The starting design is a 76-residue helical minibinder that lays its first two helices across strands and loops of the target, a DUF6036 domain-containing protein from Acidobacteriota.

Target sequence: MENPFTVLSLVASVLEQQRITYVLVGSLASSMHGMYRSTADIDILADVQSEQVIPLLTALQENFYVDEHAVREAINRRQSFNAIHLNSVFKVDIFIPKSDEFSRKQIERRELRRLAPDVEQMIYVATAEDTILAKLRWYHSGGRVSNTQWTDVVGIIGASSAKLDLDYLREWAETLGLTDLLDQAFEEAKDEDRGSSGI

Starting design: SKRQALAEFLVEVLKRTKNKAMQRELEALLNEIADDPNMSDEELREILRQVREIMEKHGADEEDWKMLEEVEAAFA

Predicted structure:
Amino acid sequence: MENPFTVLSLVASVLEQQRITYVLVGSLASSMHGMYRSTADIDILADVQSEQVIPLLTALQENFYVDEHAVREAINRRQSFNAIHLNSVFKVDIFIPKSDEFSRKQIERRELRRLAPDVEQMIYVATAEDTILAKLRWYHSGGRVSNTQWTDVVGIIGASSAKLDLDYLREWAETLGLTDLLDQAFEEAKDEDRGSSGI
Amino acid sequence: SKRQALAEFLVEVLKRTKNKAMQRELEALLNEIADDPNMSDEELREILRQVREIMEKHGADEEDWKMLEEVEAAFA
């Protein structure tokens, strides 16, 4: 089975070569903040401009299947397109950033992190705080039922709690209407730290 | 694996085709495969059957049919 970090390495290298601003988000980003789980998807926010479409497709086509029409439609509608890695059938979902302030914050606050231990390649990853907020927003908009999104949030809090900017989290949770969920996630992370999740 | 063989075949047809309707239908099947890394052999055989129907419907060319026959042999 192909390693998702190998696929991520290829896509990130192309985006950087094309000077496209990007950030890793979603489940793989949460794994890099301490709650690893197997995932079939790589999710990237990438600010792809219309002028970059042809160079991007040319650079991707050797290793990925990508439809030009889907890319142009994603840009026009600020939605997403996918790139499917030819040798592993891993799907990379590439999201065009929304114009709202939180989407801009995720990109502005992005961090460089090693792709993997003992690997020199650095990639841009969403902060632990922004990953928590994005997953809580997805959890809320999905009806507050996704165990996977919730477990990821609690896992990041447990792994990162001493380093998290709590004022930033609270400010944005209020702005996004997620304060109750943020409080619940912190309470659950405390309970797990005393019990089973601590080892 | 059968999953990877079917996906590789679909990508090769998609890179070759100029038929937009066939492209859309085959892309949908490729995405189904990509979304389920644990897809069963029975589910993959059903996708293979649908691929054949789509290719018949849109008149896929001789090279596409030759590639499909190779994939079908791998499912035997």
């Amino acid at each position: 089975m192909e390693n998702p970090f190998t696929v991520l390495s290829l896509v990130a290298s192309v985006l950087e070569q094309q000077r496209i601003t990007y950030v890793l988000v979603g489940s793989l980003a949460s794994s890099m903040h301490g709650m690893y789980r197997s995932t079939a998807d790589i999710d990237i926010l990438a600010d792809v401009q219309s002028e970059q479409v042809i160079p991007l497709l040319t650079a991707l086509q050797e290793n990925f299947y990508v439809d030009e029409h889907a890319v142009r439609e994603a840009i026009n509608r600020r939605q997403s397109f996918n790139a499917i890695h030819l040798n592993s059938v891993f799907k990379v979902d590439i999201f065009i950033p929304k114009s709202d302030e939180f989407s801009r914050k995720q990109i502005e606050r992005r961090e460089l992190r090693r792709l993997a231990p003992d690997v020199e390649q650095m990639i841009y990853v969403a902060t632990a705080e922004d990953t928590i907020l994005a997953k809580l927003r997805w959890y809320h908009s999905g009806g507050r039922v996704s165990n996977t999104q919730w477990t990821d949030v609690v896992g990041i809090i447990g792994a990162s709690s001493a380093k998290l900017d709590l004022d930033y989290l609270r400010e944005w949770a209020e702005t996004l209407g997620l304060t109750d969920l943020l409080d619940q996630a912190f309470e659950e992370a405390k309970d797990e730290d005393r019990g089973s999740s601590g080892i | 694996s059968k999953r990877q063989a079917l996906a590789e075949f679909l990508v090769e047809v998609l890179k070759r085709t100029k038929n937009k309707a066939m492209q859309r239908e085959l892309e949908a099947l490729l995405n189904e495969i990509a979304d389920d890394p644990n897809m069963s052999d029975e589910e993959l055989r059903e996708i293979l059957r649908q691929v054949r129907e789509i290719m018949e419907k849109h008149g896929a060319d001789e090279e596409d049919w030759k590639m499909l026959e190779e994939v079908e042999a791998a499912f035997a």

On binder helix 1, Gln4 hydrogen-bonds to the backbone of target Asn87, Ala7 rests on target Val89, and Val11 and Leu14 meet target Tyr65. On helix 2, Gln23, Glu27 and Asn31 hydrogen-bond to target Asp67, Tyr65 and Asn82, respectively. Binder Leu30 and Ala34 cover target Ile84, and binder Asp35 forms a salt bridge with target Lys91. All structures and binding effects are computed, not measured, and may be mistaken. Each round edits the incumbent, the best design so far.

In round 1, the R3P and A7L variant is dropped; it is predicted to bind far worse. Binder Arg3 originally grazes target Ser88 and Val89, and Ala7 sits against that same valine, but the variant has no reliable pose. Proline may disturb helix 1, or leucine may crowd the contact.

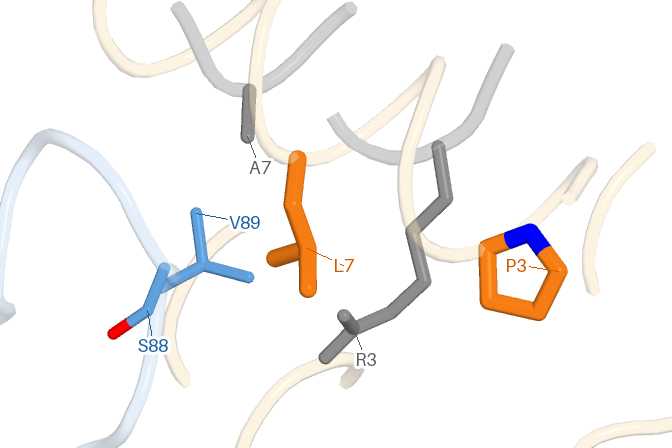
R3P and A7L beside target Ser88 and Val89, with old side chains gray, new ones orange and target residues blue. Dashes in these pictures mark polar contacts in a single prediction; the text counts only contacts that most of the models share.

Round 2 concerns R3Q with A34D. The pair greatly harms predicted binding and is discarded. Binder Ala34 lies against target Ile84 and Lys91, where aspartate might pay for burying its charge. The variant cannot be placed with confidence, however, and R3Q may share the blame.

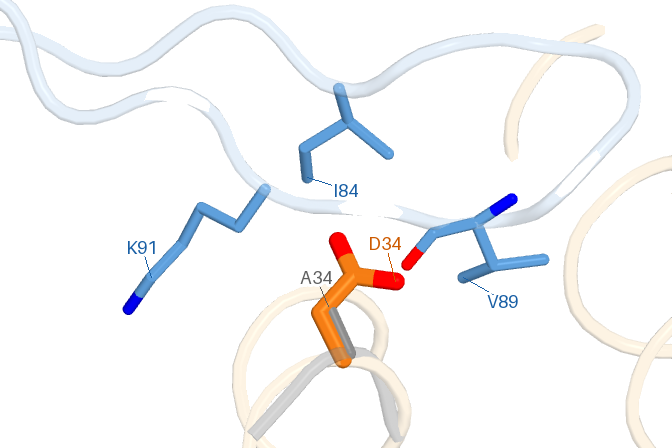
A34D, laid onto the earlier design's pose, beside target Ile84, Val89 and Lys91.

The round 3 binder carries A34M alone and falls far short of the incumbent in predicted binding. Alanine's fit against target Ile84 and Lys91 gives way to an uncertain pose. Since methionine is also nonpolar, size is the likely difficulty.

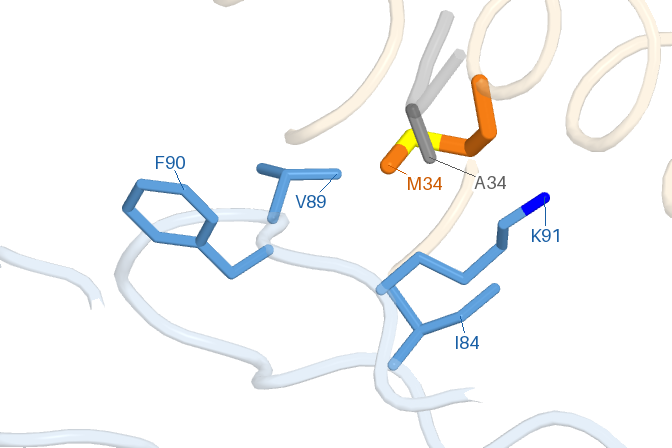
A34M beside target Ile84, Val89, Phe90 and Lys91.

In round 4, L14H weakens modelled binding and is not kept. Binder Leu14 leans on the ring of target Tyr65, whereas the histidine variant finds no dependable placement. A more polar side chain may suit that surface less well.

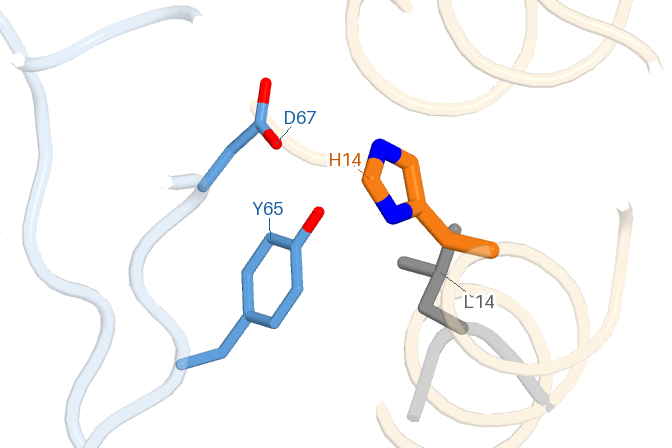
L14H beside target Tyr65 and Asp67.

Next, round 5 combines R3Q and K15R, predicted to bind far more loosely than the incumbent. Binder Arg3 only brushes target Ser88 and Val89, as Lys15 does target Leu86, so the contacts do little to explain why the pose becomes uncertain. R3Q is shared with round 2 and is suspect, though not isolated.

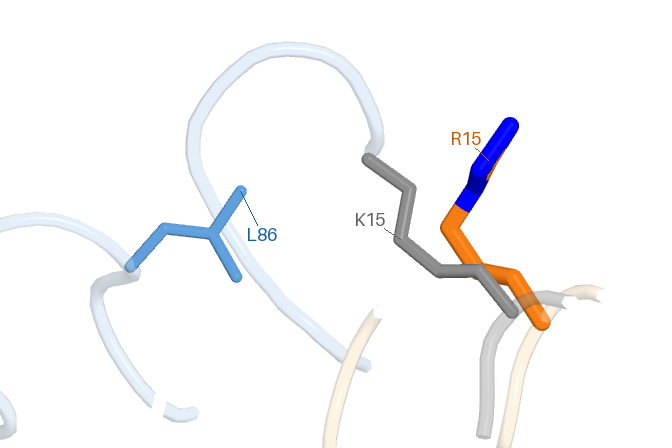
K15R beside target Leu86.

The A7G and Q23M variant of round 6 brings no clear predicted gain or loss, and the starting design stays. Glycine keeps only a trace of alanine's contact with target Val89, and methionine gives up the hydrogen bond to target Asp67. Binder Arg3 gains hydrogen bonds to the backbone of target Ser88 and Val89, which may compensate.

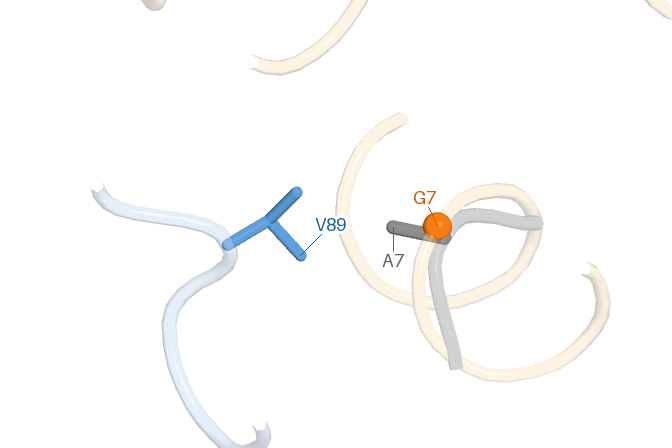
A7G beside target Val89.

Round 7 turns to V11I, L14I and N31L. Together they help predicted binding and give a new incumbent. Binder Ile11 contacts target Leu86, where valine also reached Tyr65, and binder Ile14 stays against that tyrosine. Leu31 trades a hydrogen bond with target Asn82 for packing, while binder Arg3 gains a hydrogen bond to the target Val89 backbone. A better nonpolar fit is plausible, but no single edit can be credited.

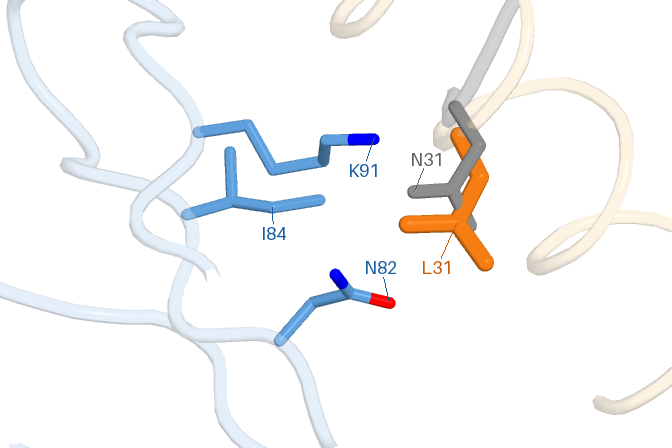
N31L beside target Asn82, Ile84 and Lys91.

Carrying K15R and A34V, the round 8 binder is predicted to underperform the incumbent. Arg15 reaches target Leu86 and hydrogen-bonds to the target Gln61 backbone, where lysine had no lasting contact. Val34 keeps alanine's partners, target Ile84 and Lys91. However, binder Arg3 releases target Val89 and binder Leu31 leaves target Asn82, suggesting that the larger side chains shift the binder.

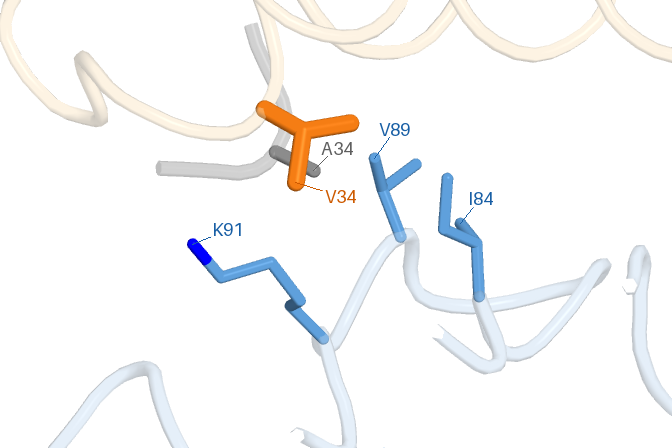
A34V beside target Ile84, Val89 and Lys91.

In round 9, R3E, Q4I and D35Q render predicted binding far weaker and are rejected. They remove the side chains that hydrogen-bond to the backbone of target Val89 and Asn87, along with the charge that pairs with target Lys91. No trustworthy pose remains, and any of these losses could contribute.

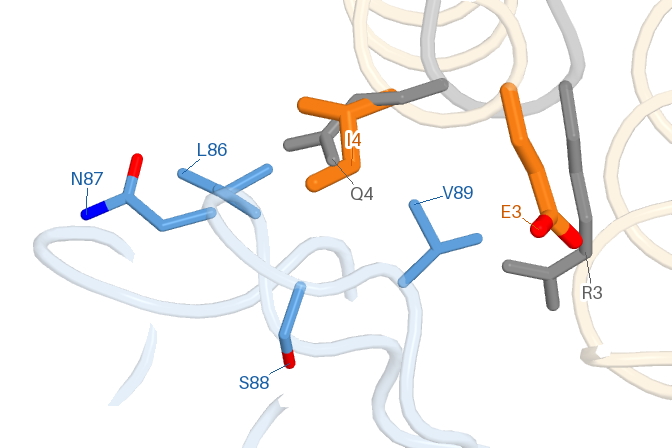
R3E and Q4I beside target Leu86, Asn87, Ser88 and Val89.

Round 10 introduces Q23K, predicted to bind more tightly than the incumbent, which it replaces. Binder Gln23 has no persistent contact by this stage, whereas lysine forms a salt bridge with target Asp67. That charge pairing probably outweighs the lost contact between binder Pro37 and target Ala40.

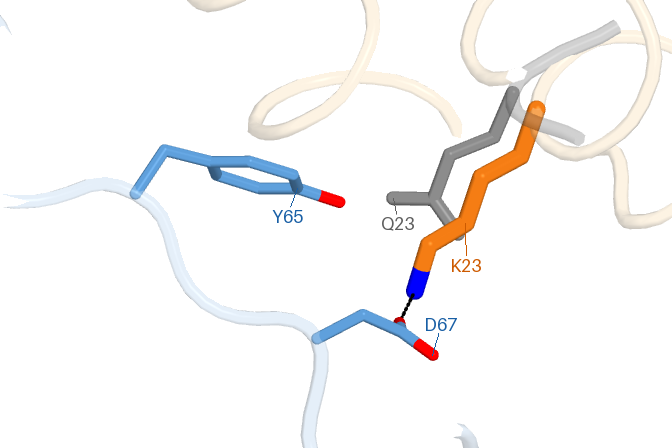
Q23K beside target Tyr65 and Asp67.

The E27Y and L31K variant of round 11 is dropped; its computed binding is worse. Tyr27 lies against target Tyr65 and Ile84, replacing glutamate's hydrogen bond to the former. Lys31 only skims target Asn82, where leucine packed, and binder Leu30 loses target Tyr65. The lost packing may cost more than the new ring supplies.

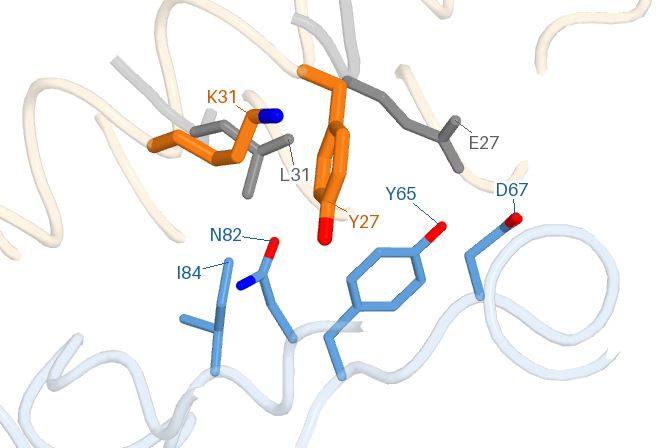
E27Y and L31K beside target Tyr65, Asp67, Asn82 and Ile84.

Round 12 takes up L30M and D35M. They severely hurt predicted binding and are set aside. In the incumbent, Leu30 spans target Tyr65 and Ile84, and Asp35 pairs with target Lys91. The variant's pose is unresolved, perhaps because methionine is more flexible than leucine and cannot replace aspartate's charge.

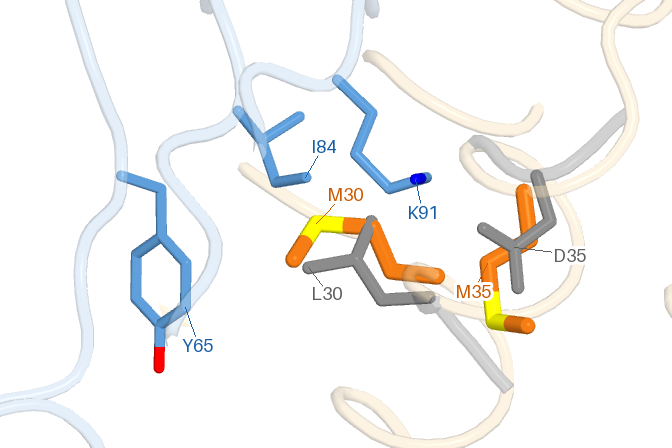
L30M and D35M beside target Tyr65, Ile84 and Lys91.

The round 13 binder, bearing I11R and D35H, trails the incumbent by far in predicted binding. Arginine puts a charge where Ile11 now nestles against target Tyr65 and Leu86, and histidine removes the acidic partner of target Lys91. Either could explain the lack of a credible pose.

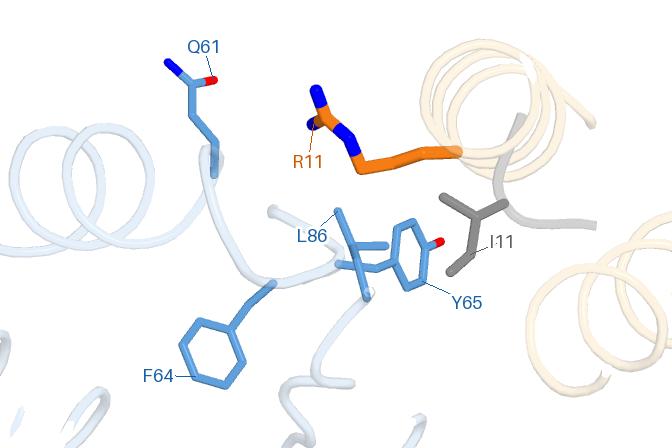
I11R beside target Gln61, Phe64, Tyr65 and Leu86.

In round 14, E27Y and E69R strengthen modelled binding, and both are carried forward. Tyr27 exchanges a hydrogen bond with target Tyr65 for packing and removes a negative charge near target Asp67. Position 69, on binder helix 4, holds no stable contact before or after. Binder Gln4 gains a hydrogen bond to the target Leu86 backbone, and binder Lys15 and Pro37 settle on target Tyr65 and Ala40, respectively, although Leu30 leaves that tyrosine. Tyr27 seems the likelier contributor, which would implicate L31K in round 11, but a longer-range charge effect from E69R remains possible.

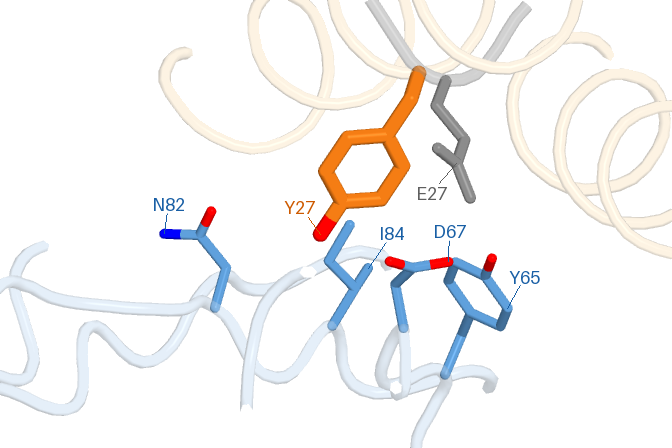
E27Y beside target Tyr65, Asp67, Asn82 and Ile84.

Round 15 brings Q4R and E8L, expected to bind more tightly than the incumbent and therefore adopted. Where glutamine hydrogen-bonds to the backbone of target Leu86, Arg4 also bonds to that of Asn87 and lies along target Asn87 and Val89. Leu8 lightly touches target Leu86, whereas Glu8 had no regular partner. Binder Tyr27 gains a hydrogen bond to target Asn82, while binder Ile14 and Asp35 lose packing on target Tyr65 and Lys91, respectively. Arginine's reach is a plausible cause, though it is not tested alone.

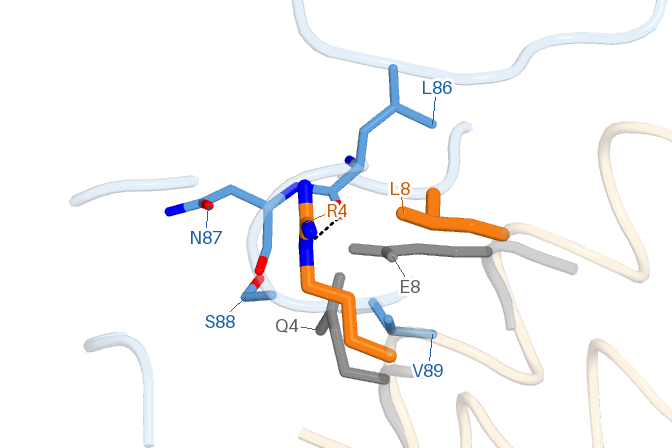
Q4R and E8L beside target Leu86, Asn87, Ser88 and Val89.

The L48A variant of round 16 leaves predicted binding about the same and is not retained. Neither leucine nor alanine at this position on binder helix 3 consistently touches the target.

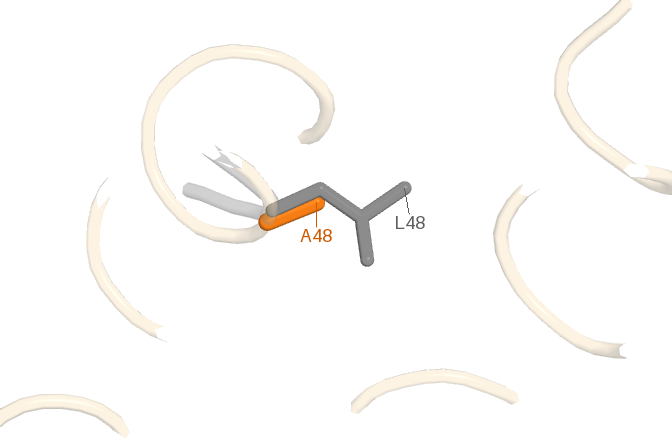
L48A, with no target residue close enough to be drawn.

Round 17 considers K23I with A34V. The pair sharply reduces predicted binding, and the incumbent stands. Ile23 forfeits the salt bridge to target Asp67. Val34 presses on target Ile84, Val89 and Lys91, where alanine only grazes the last two, and binder Arg3 loses its hold on target Ser88 and Val89. Arg3 also lets go in round 8, hinting that valine's added bulk displaces it.

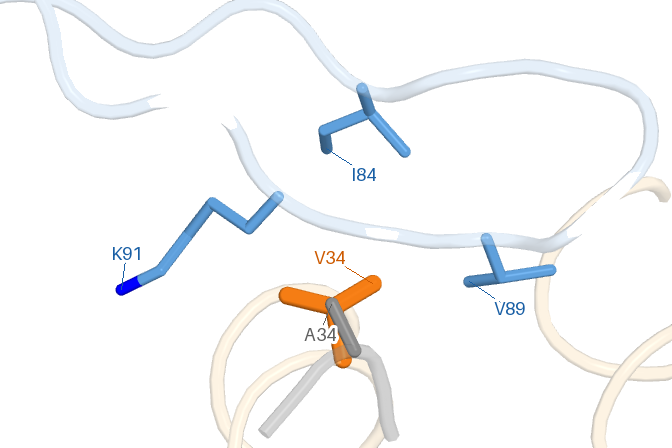
A34V beside target Ile84, Val89 and Lys91.

The best design overall is that of round 15, which carries Q4R, E8L, V11I, L14I, Q23K, E27Y, N31L and E69R. It is predicted to bind far better than the start, with a confidently modelled interface.

Final design: SKRRALALFLIEVIKRTKNKAMKRELYALLLEIADDPNMSDEELREILRQVREIMEKHGADEEDWKMLREVEAAFA

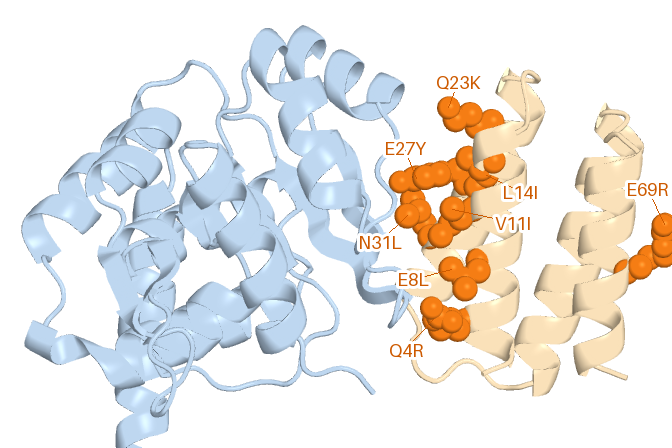
The whole final complex, with the target pale blue, the binder pale orange and side chains that differ from the start as orange spheres.

Against this target, the predictions favor arginines at binder positions 3 and 4, hydrogen-bonding to the target backbone from Leu86 to Val89, with a small residue at position 7. They favor packing around target Tyr65 from binder Ile11, Lys15, Tyr27 and Leu30, with Tyr27 also bonding to target Asn82 and Leu30 covering target Ile84. Complementary charges flank this patch: binder Lys23 for target Asp67, and binder Asp35 for target Lys91. Nonpolar residues at binder positions 14 and 31 accompany the better designs, although neither is a firm contact in the final one.

The predictions disfavor enlarging binder Ala34, as every such variant fares worse even when it adds local contacts, and they disfavor histidine at position 14. On the weaker evidence of combined edits, they also argue against replacing Arg3, removing either salt bridge, or placing a positive charge at binder position 11 or 31.